# Side chains at a minibinder interface with an IrrE-like domain

A loop tryptophan, offering a broad aromatic face, marked the site on the target, an IrrE N-terminal-like domain-containing protein. The binder was a 73-residue miniprotein. All structures and binding outcomes here were predicted by computer, not measured.

Target: MHPQTQASTSPGEPVDNDPANTVLRVGQLGFDAPATLLATFGLKLERVADNEPIPGSFWGDEEAGIIGITVYARDDTPVHSLLHEAGHLIVLPEERRPDVHTDATDSIEEEDATCYLQIVLADRLPGVGRERLMADMDAWGYSFRMGSTRAWFEQDAADARAFLLERGLPC

Starting binder: MTPEEIIEAFSIIKEKLNAPAEMHRKGSHGEFSVEVEEVPDNIEELVEKYDLTSYDVFRNKEGKLIIGISRVN

The predicted pose of the binder on its target:
């Protein structure tokens, strides 16, 4: 079998040996466990058919989308993307959720809290866990001060944790 | 900003800094890492000019100086 070797600089287009090819995808877990997790926060998960555009996806391609209280994902959506977009909705006050379409926030504090929360929530998904999620975030290209997701989470995320704690959210 | 506008802003900054750069995603937001020999004096001006959110400076595990530029949507 001859692998495709054409490289691309476009966001979200993996190449043959791109570490982003190794991340967990929602189809590998199935939709039941993520849907159950999201429901505990009053959110819905909608499955999008293969090769169909994902509603509310900012970058497009396989990245998860958000509209209102609904997270949209395909089988090929990365688990980190699903948790990140769900995290945006969880971090927002519930009264702001109906206005969400694609974009959730322009606040660094809310973005950092979302990144913290997606890592914590990974422990609630069987077969995932925060260690795998942080590795997948690095493989995908999340960029953090300190040079890795784990280093940021352990050494530079106190404000993000405090943000969640103040709001009674998992931390 | 739209994804296309973010990509264009990062491309312009890459050209102005004349430096190796990679675009990264942070969930639904754009991040742009530029490898520099030293931090340019006008980095805050560039971030403001192109309506970007913030920047950080750090050394990666290879010891290279990185400017990480973010646009949060």
């Amino acid at each position: 079998m001859h692998p495709q070797t054409q490289a691309s600089t476009s966001p979200g287009e993996p190449v043959d040996n791109d570490p982003a090819n190794t991340v967990l995808r929602v189809g590998q877990l199935g939709f039941d466990a993520p849907a159950t997790l999201l429901a505990t926060f009053g959110l819905k998960l909608e499955r999008v058919a293969d090769n169909e555009p994902i509603p509310g996806s900012f970058w497009g391609d396989e990245e998860a989308g958000i509209i209102g209280i609904t997270v949209y994902a395909r089988d090929d959506t990365p688990v980190h993307s699903l948790l990140h977009e769900a995290g945006h909705l969880i971090v927002l006050p519930e009264e702001r959720r109906p206005d969400v379409h694609t974009d959730a926030t322009d606040s660094i504090e809310e973005e950092d809290a979302t990144c913290y929360l997606q890592i914590v929530l990974a422990d609630r998904l069987p077969g995932v866990g925060r260690e795998r999620l942080m590795a997948d975030m690095d493989a995908w290209g999340y960029s953090f001060r300190m040079g890795s997701t784990r280093a940021w989470f352990e050494q530079d995320a106190a404000d993000a944790r405090a943000f969640l704690l103040e709001r009674g959210l998992p931390c | 900003m739209t994804p296309e506008e973010i990509i264009e802003a990062f491309s312009i900054i890459k050209e102005k800094l004349n430096a190796p750069a990679e675009m990264h995603r942070k969930g639904s937001h754009g991040e742009f890492s530029v490898e520099v020999e030293e931090v340019p004096d006008n980095i805050e001006e560039l971030v403001e000019k192109y309506d970007l959110t913030s920047y950080d400076v750090f050394r990666n595990k290879e010891g290279k100086l990185i400017i990480g530029i973010s646009r949060v949507n």

That tryptophan, W59, and its neighbour F58 lay against the binder's first helix. The binder loop from R25 to G30 reached toward target E63, H84, E85 and E111.

## 1. P3K, V72R, N73K

Binder P3 rested on target F58 and W59, V72 on T105, D106, I108 and E111, and N73 on F58, with a backbone bond to A104. On a quick pass, P3K, V72R and N73K seemed to hurt predicted binding. No reliable pose emerged, so the three new positive charges could not be judged separately.

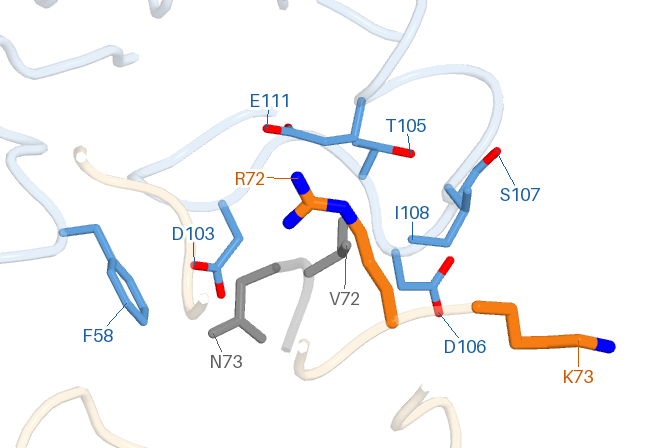
V72R and N73K overlaid on the earlier pose near target F58, T105 and I108, with old side chains gray, new ones orange and target residues blue. Only one of the repeated predictions is pictured each time, with dashes for its possible hydrogen bonds; the text counts only contacts that most of the models share.

## 2. P3N, E31R

P3N changed the same proline, while E31R replaced a second-strand glutamate that grazed target S143. This mutant was a weaker predicted binder than the starting design, and its placement was uncertain. Polar asparagine may suit aromatic rings less than proline does, though arginine could also be responsible.

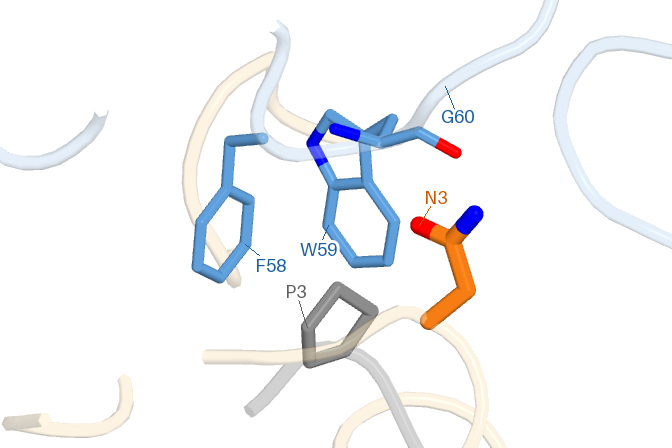
P3N overlaid on the earlier pose beside target F58, W59 and G60.

## 3. E31V

E31V alone replaced the glutamate near target S143. It was roughly neutral for predicted binding and was not kept. Valine packed against S143, but binder H24 stopped doing so, R25 lost its salt bridge to target E63, and K26 its hydrogen bond to target H84. Gains and losses perhaps cancelled.

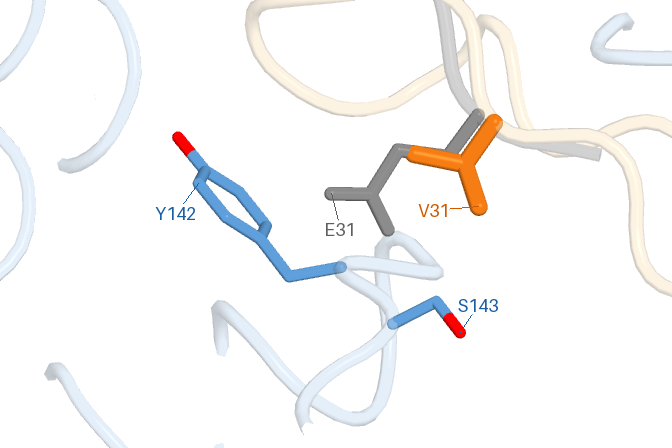
E31V beside target Y142 and S143.

## 4. P3V, G30L

Binder P3 lay on the target's aromatic pair, and loop residue G30 brushed target W59. Adding P3V and G30L was expected to weaken binding. No dependable complex was modelled, but the loop may have needed glycine's small size or flexibility.

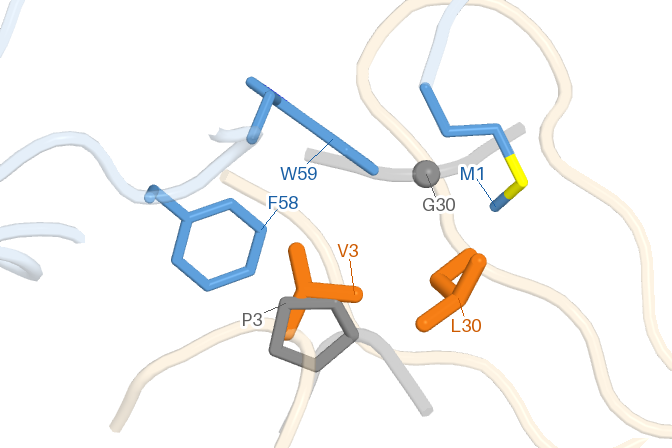
P3V and G30L with target M1, F58 and W59.

## 5. G27V

Binder loop residue G27 lightly touched target W59, E63, H84, E85 and Y142. G27V seemed to hurt predicted binding and left the pose unresolved. With so many neighbours, there was probably little room for a branched side chain.

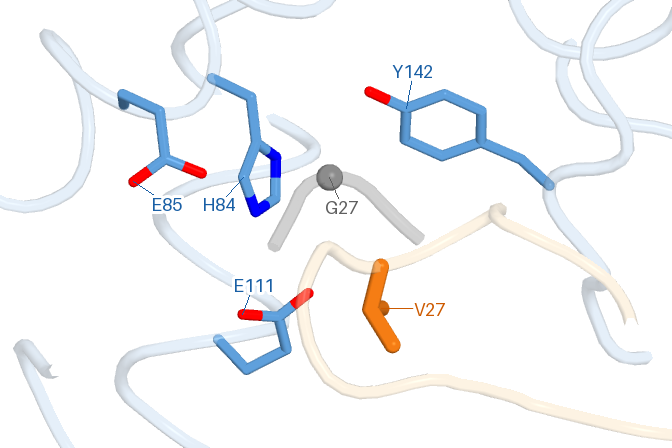
G27V overlaid on the earlier pose among target H84, E85, E111 and Y142.

## 6. M1F, H24Y, S28R

Binder M1 grazed target F58, H24 met G141 and S143, and S28 touched F58 while its backbone bonded to E85. With M1F, H24Y and S28R, the mutant was a weaker computed binder. It could not be placed reliably; any of the three larger side chains might have crowded the interface.

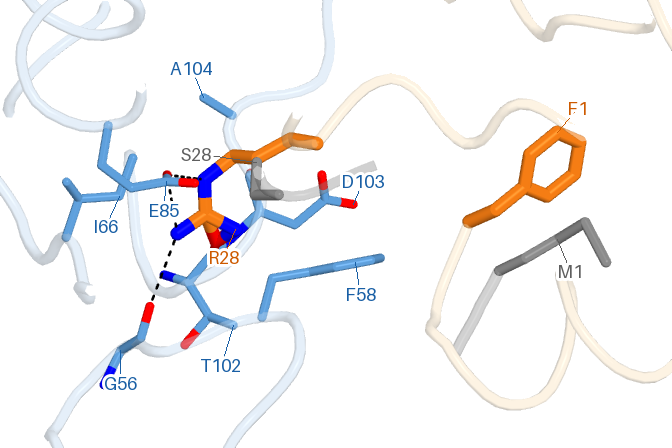
S28R and M1F with target F58, E85, D103 and A104.

## 7. P3L, I7Y

In the binder's first helix, P3 contacted target F58 and W59, and I7 contacted W59. P3L with I7Y was unfavorable for predicted binding and gave no trustworthy pose. Every mutant lacking P3 had fared worse, hinting that its compact ring suited this spot, although it was never replaced alone.

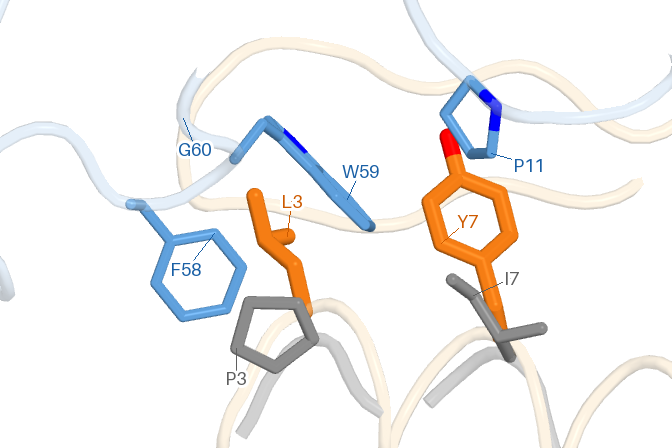
P3L and I7Y overlaid on the earlier pose near target P11, F58 and W59.

## 8. M23Y

Binder M23, on the first strand, leaned on target W59. Adding M23Y was expected to leave binding about the same, and it was not kept. The pose shifted, tyrosine met target Q6 instead, and binder R25 and K26 lost their bonds to target E63 and H84. These contacts did not explain the even result.

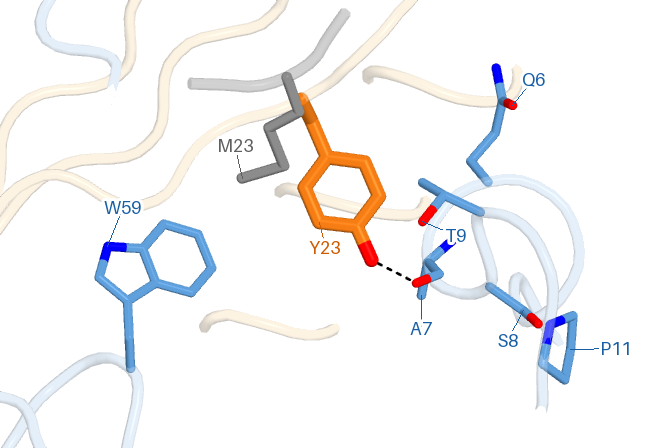
M23Y with target Q6, P11 and W59.

## 9. K26H, G30W

Binder K26 lay against target C115, Y142 and F144, its backbone bonded to H84, while G30 skimmed target W59. At first look, K26H with G30W hurt predicted binding. The arrangement was uncertain; losing lysine's reach and charge, or adding bulk at glycine, could each have mattered.

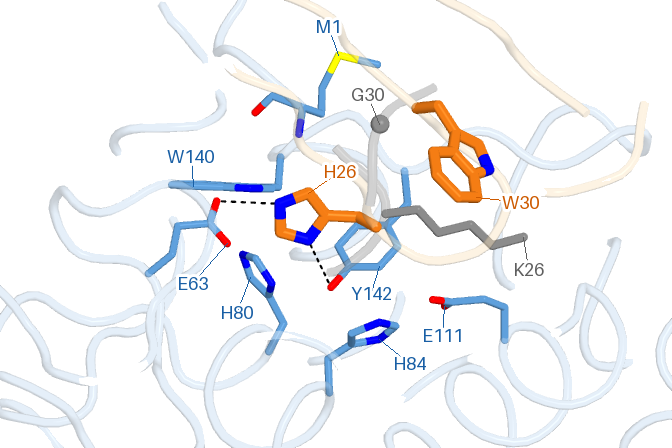
K26H and G30W with target E63, H84, E111 and Y142.

## 10. S33W

Binder S33, on the second strand, scarcely reached target S143. S33W made a stronger predicted binder and became the best design so far. Tryptophan spread across target S143, F144 and R145, and binder E31 gained a hydrogen bond to S143, although S28 lost its bond to target E85. The broad ring probably covered surface that serine had left open.

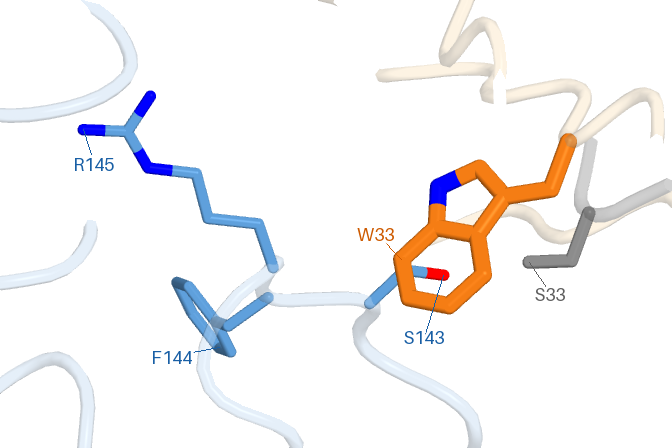
S33W beside target S143, F144 and R145.

## 11. E31N, K61P

Binder E31 now bonded to target S143, and loop residue K61 grazed target G147. E31N with K61P was favorable for predicted binding, and both were carried forward with W33. Proline settled against target M146 and G147, whereas asparagine held no steady contact. In the shifted pose, binder K26 gained a salt bridge to target E63 and bonded to the S143 backbone through its own backbone instead of its side chain. Binder G27 and S28 lost contacts with target W59 and F58. Proline's packing may have helped, but neither replacement was isolated.

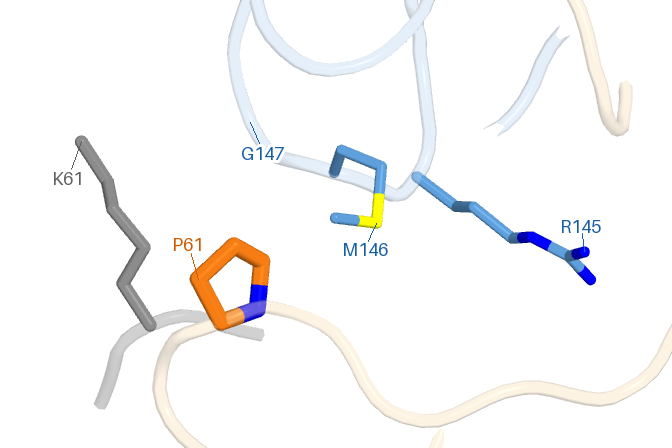
K61P beside target R145, M146 and G147.

## 12. R25E, K26R, R59F

Binder R25 formed salt bridges with target D61 and E63, K26 also paired with E63, and third-strand R59 brushed target R145. Adding R25E, K26R and R59F was expected to make binding far weaker. No credible pose resulted. Reversing a charge beside two target acids was a plausible cause, though not the only candidate.

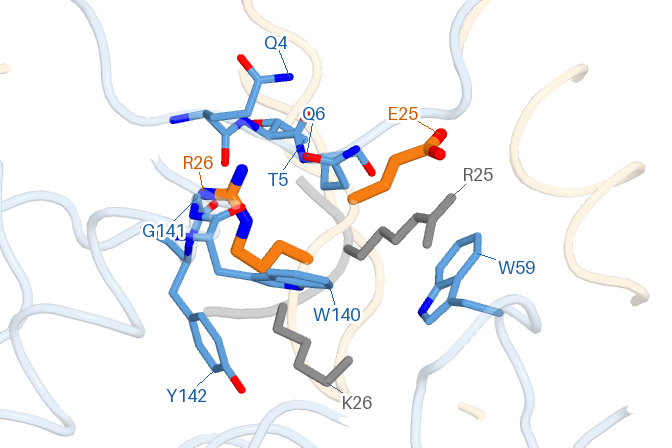
K26R and R25E overlaid on the earlier pose with target W59, W140 and Y142.

## 13. S28V, W33F, N73V

By now binder S28 touched target F144 and W152, W33 covered target S143 to R145, and N73 lay on target F58. S28V, W33F and N73V seemed to help predicted binding, giving a new best design so far. V28 kept a backbone bond to target S143 and extended its packing to D112 and C115, probably filling that pocket better. F33 lost target R145, while V73 added a backbone bond to target T105.

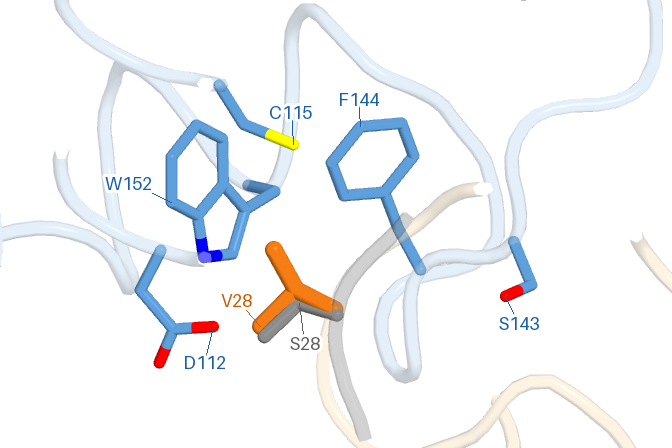
S28V among target D112, C115, S143, F144 and W152.

## 14. T2L, F33H, T53L

Binder T2 skimmed target F58, F33 rested on S143 and F144, and third-strand T53 met I108. With T2L, F33H and T53L, the mutant was a far weaker predicted binder than the best design so far. Its position was unresolved. Histidine's smaller, more polar ring or leucine's bulk near I108 may have spoiled the packing.

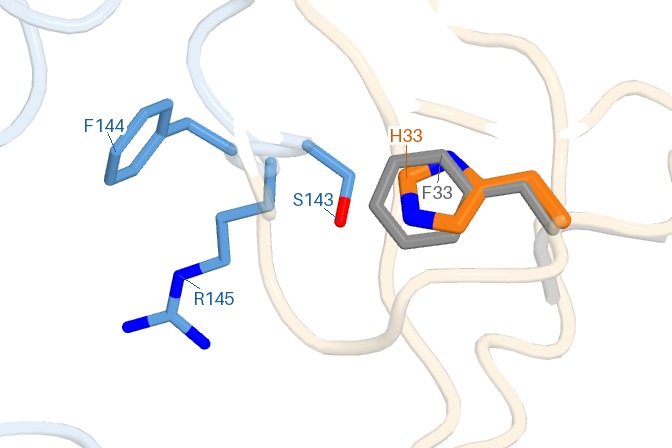
F33H overlaid on the earlier pose beside target S143, F144 and R145.

## 15. K26R, F33P

Binder K26 engaged target E63, H84, Y142 and S143, and F33 lay on S143 and F144. K26R with F33P was highly unfavorable for predicted binding. The binder moved: arginine met target D18 and W140, proline hardly reached S143, and binder M23 and H24 lost contacts. Proline may have distorted the strand, but K26R had now appeared in two large setbacks.

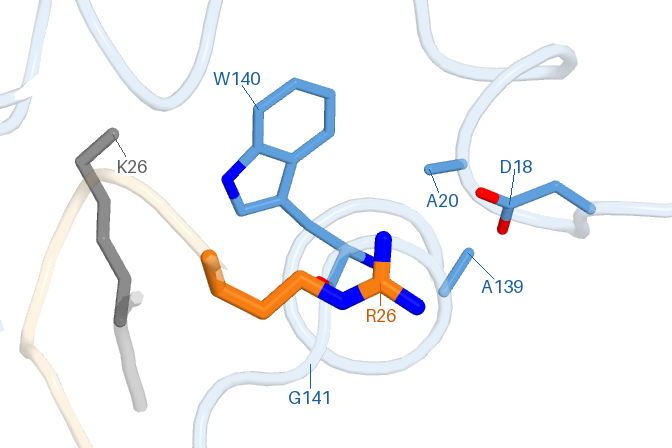
K26R near target D18 and W140, with the old binder overlaid on the new pose.

## 16. F33W, V73N

Binder F33 touched target S143 and F144, while V73 met target F58, A104 and T105. The reversions F33W and V73N were expected to tighten binding, and both were kept. Tryptophan regained target R145, while asparagine gave up the T105 bond. Binder K26 added a salt bridge to target E85, and the R25 and H29 backbones bonded to target W59 and S143. Only S28V separated this design from mutant 11, so valine itself improved the prediction.

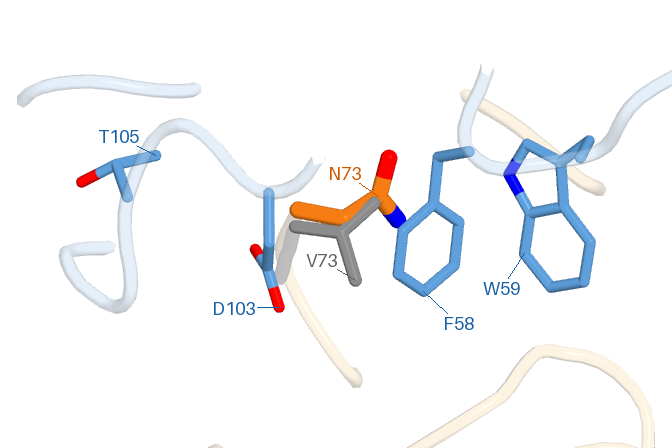
V73N with target F58, W59, D103 and T105.

## 17. W33S, N73K

Binder W33 again spanned target S143 to R145, and N73 contacted target F58 and A104. W33S with N73K seemed to hurt predicted binding greatly, and no convincing pose remained. Losing the ring probably contributed, mirroring mutant 10, although lysine may have added to the cost.

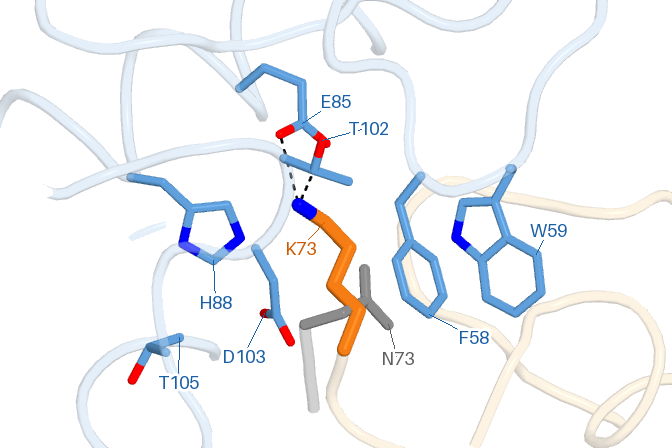
N73K with target F58, E85, H88 and D103.

## What the target wants from a binder

Mutant 16 ranked best overall. Carrying S28V, E31N, S33W and K61P, it had a confidently modelled interface and was predicted to bind far better than the start.

Final binder: MTPEEIIEAFSIIKEKLNAPAEMHRKGVHGNFWVEVEEVPDNIEELVEKYDLTSYDVFRNPEGKLIIGISRVN

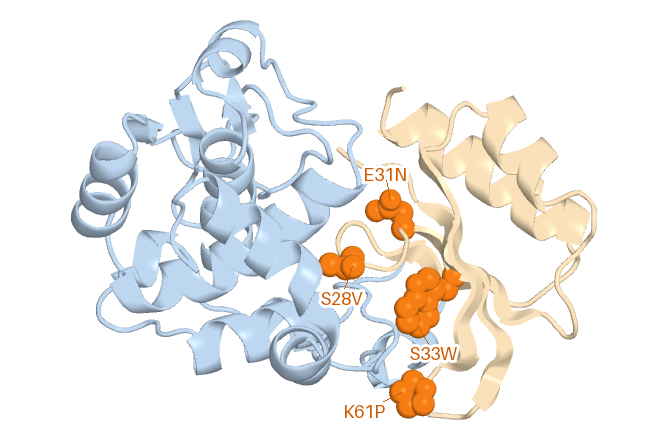
The final complex, with the target pale blue, the binder pale orange and side chains differing from the start as orange spheres.

The predictions favored nonpolar packing around target F144. The clearest evidence supported tryptophan at binder position 33, spanning target S143 to R145, and compact valine at 28, beside target C115 and W152. Binder P61 extended that coverage, though it was tested only with N31.

Elsewhere, the favored design kept nonpolar P3, I6 and M23 against target W59, and positive R25 and K26 among target D61, E63 and E85. Its loop backbone bonded to target S143, while T53 and V72 met target I108 and N73 met target F58.

The predictions argued directly against valine at binder position 27. Less certainly, because these came in combinations, they disfavored replacing P3 or K26, enlarging G30, making position 25 acidic, putting lysine at 73, and using histidine or proline at 33.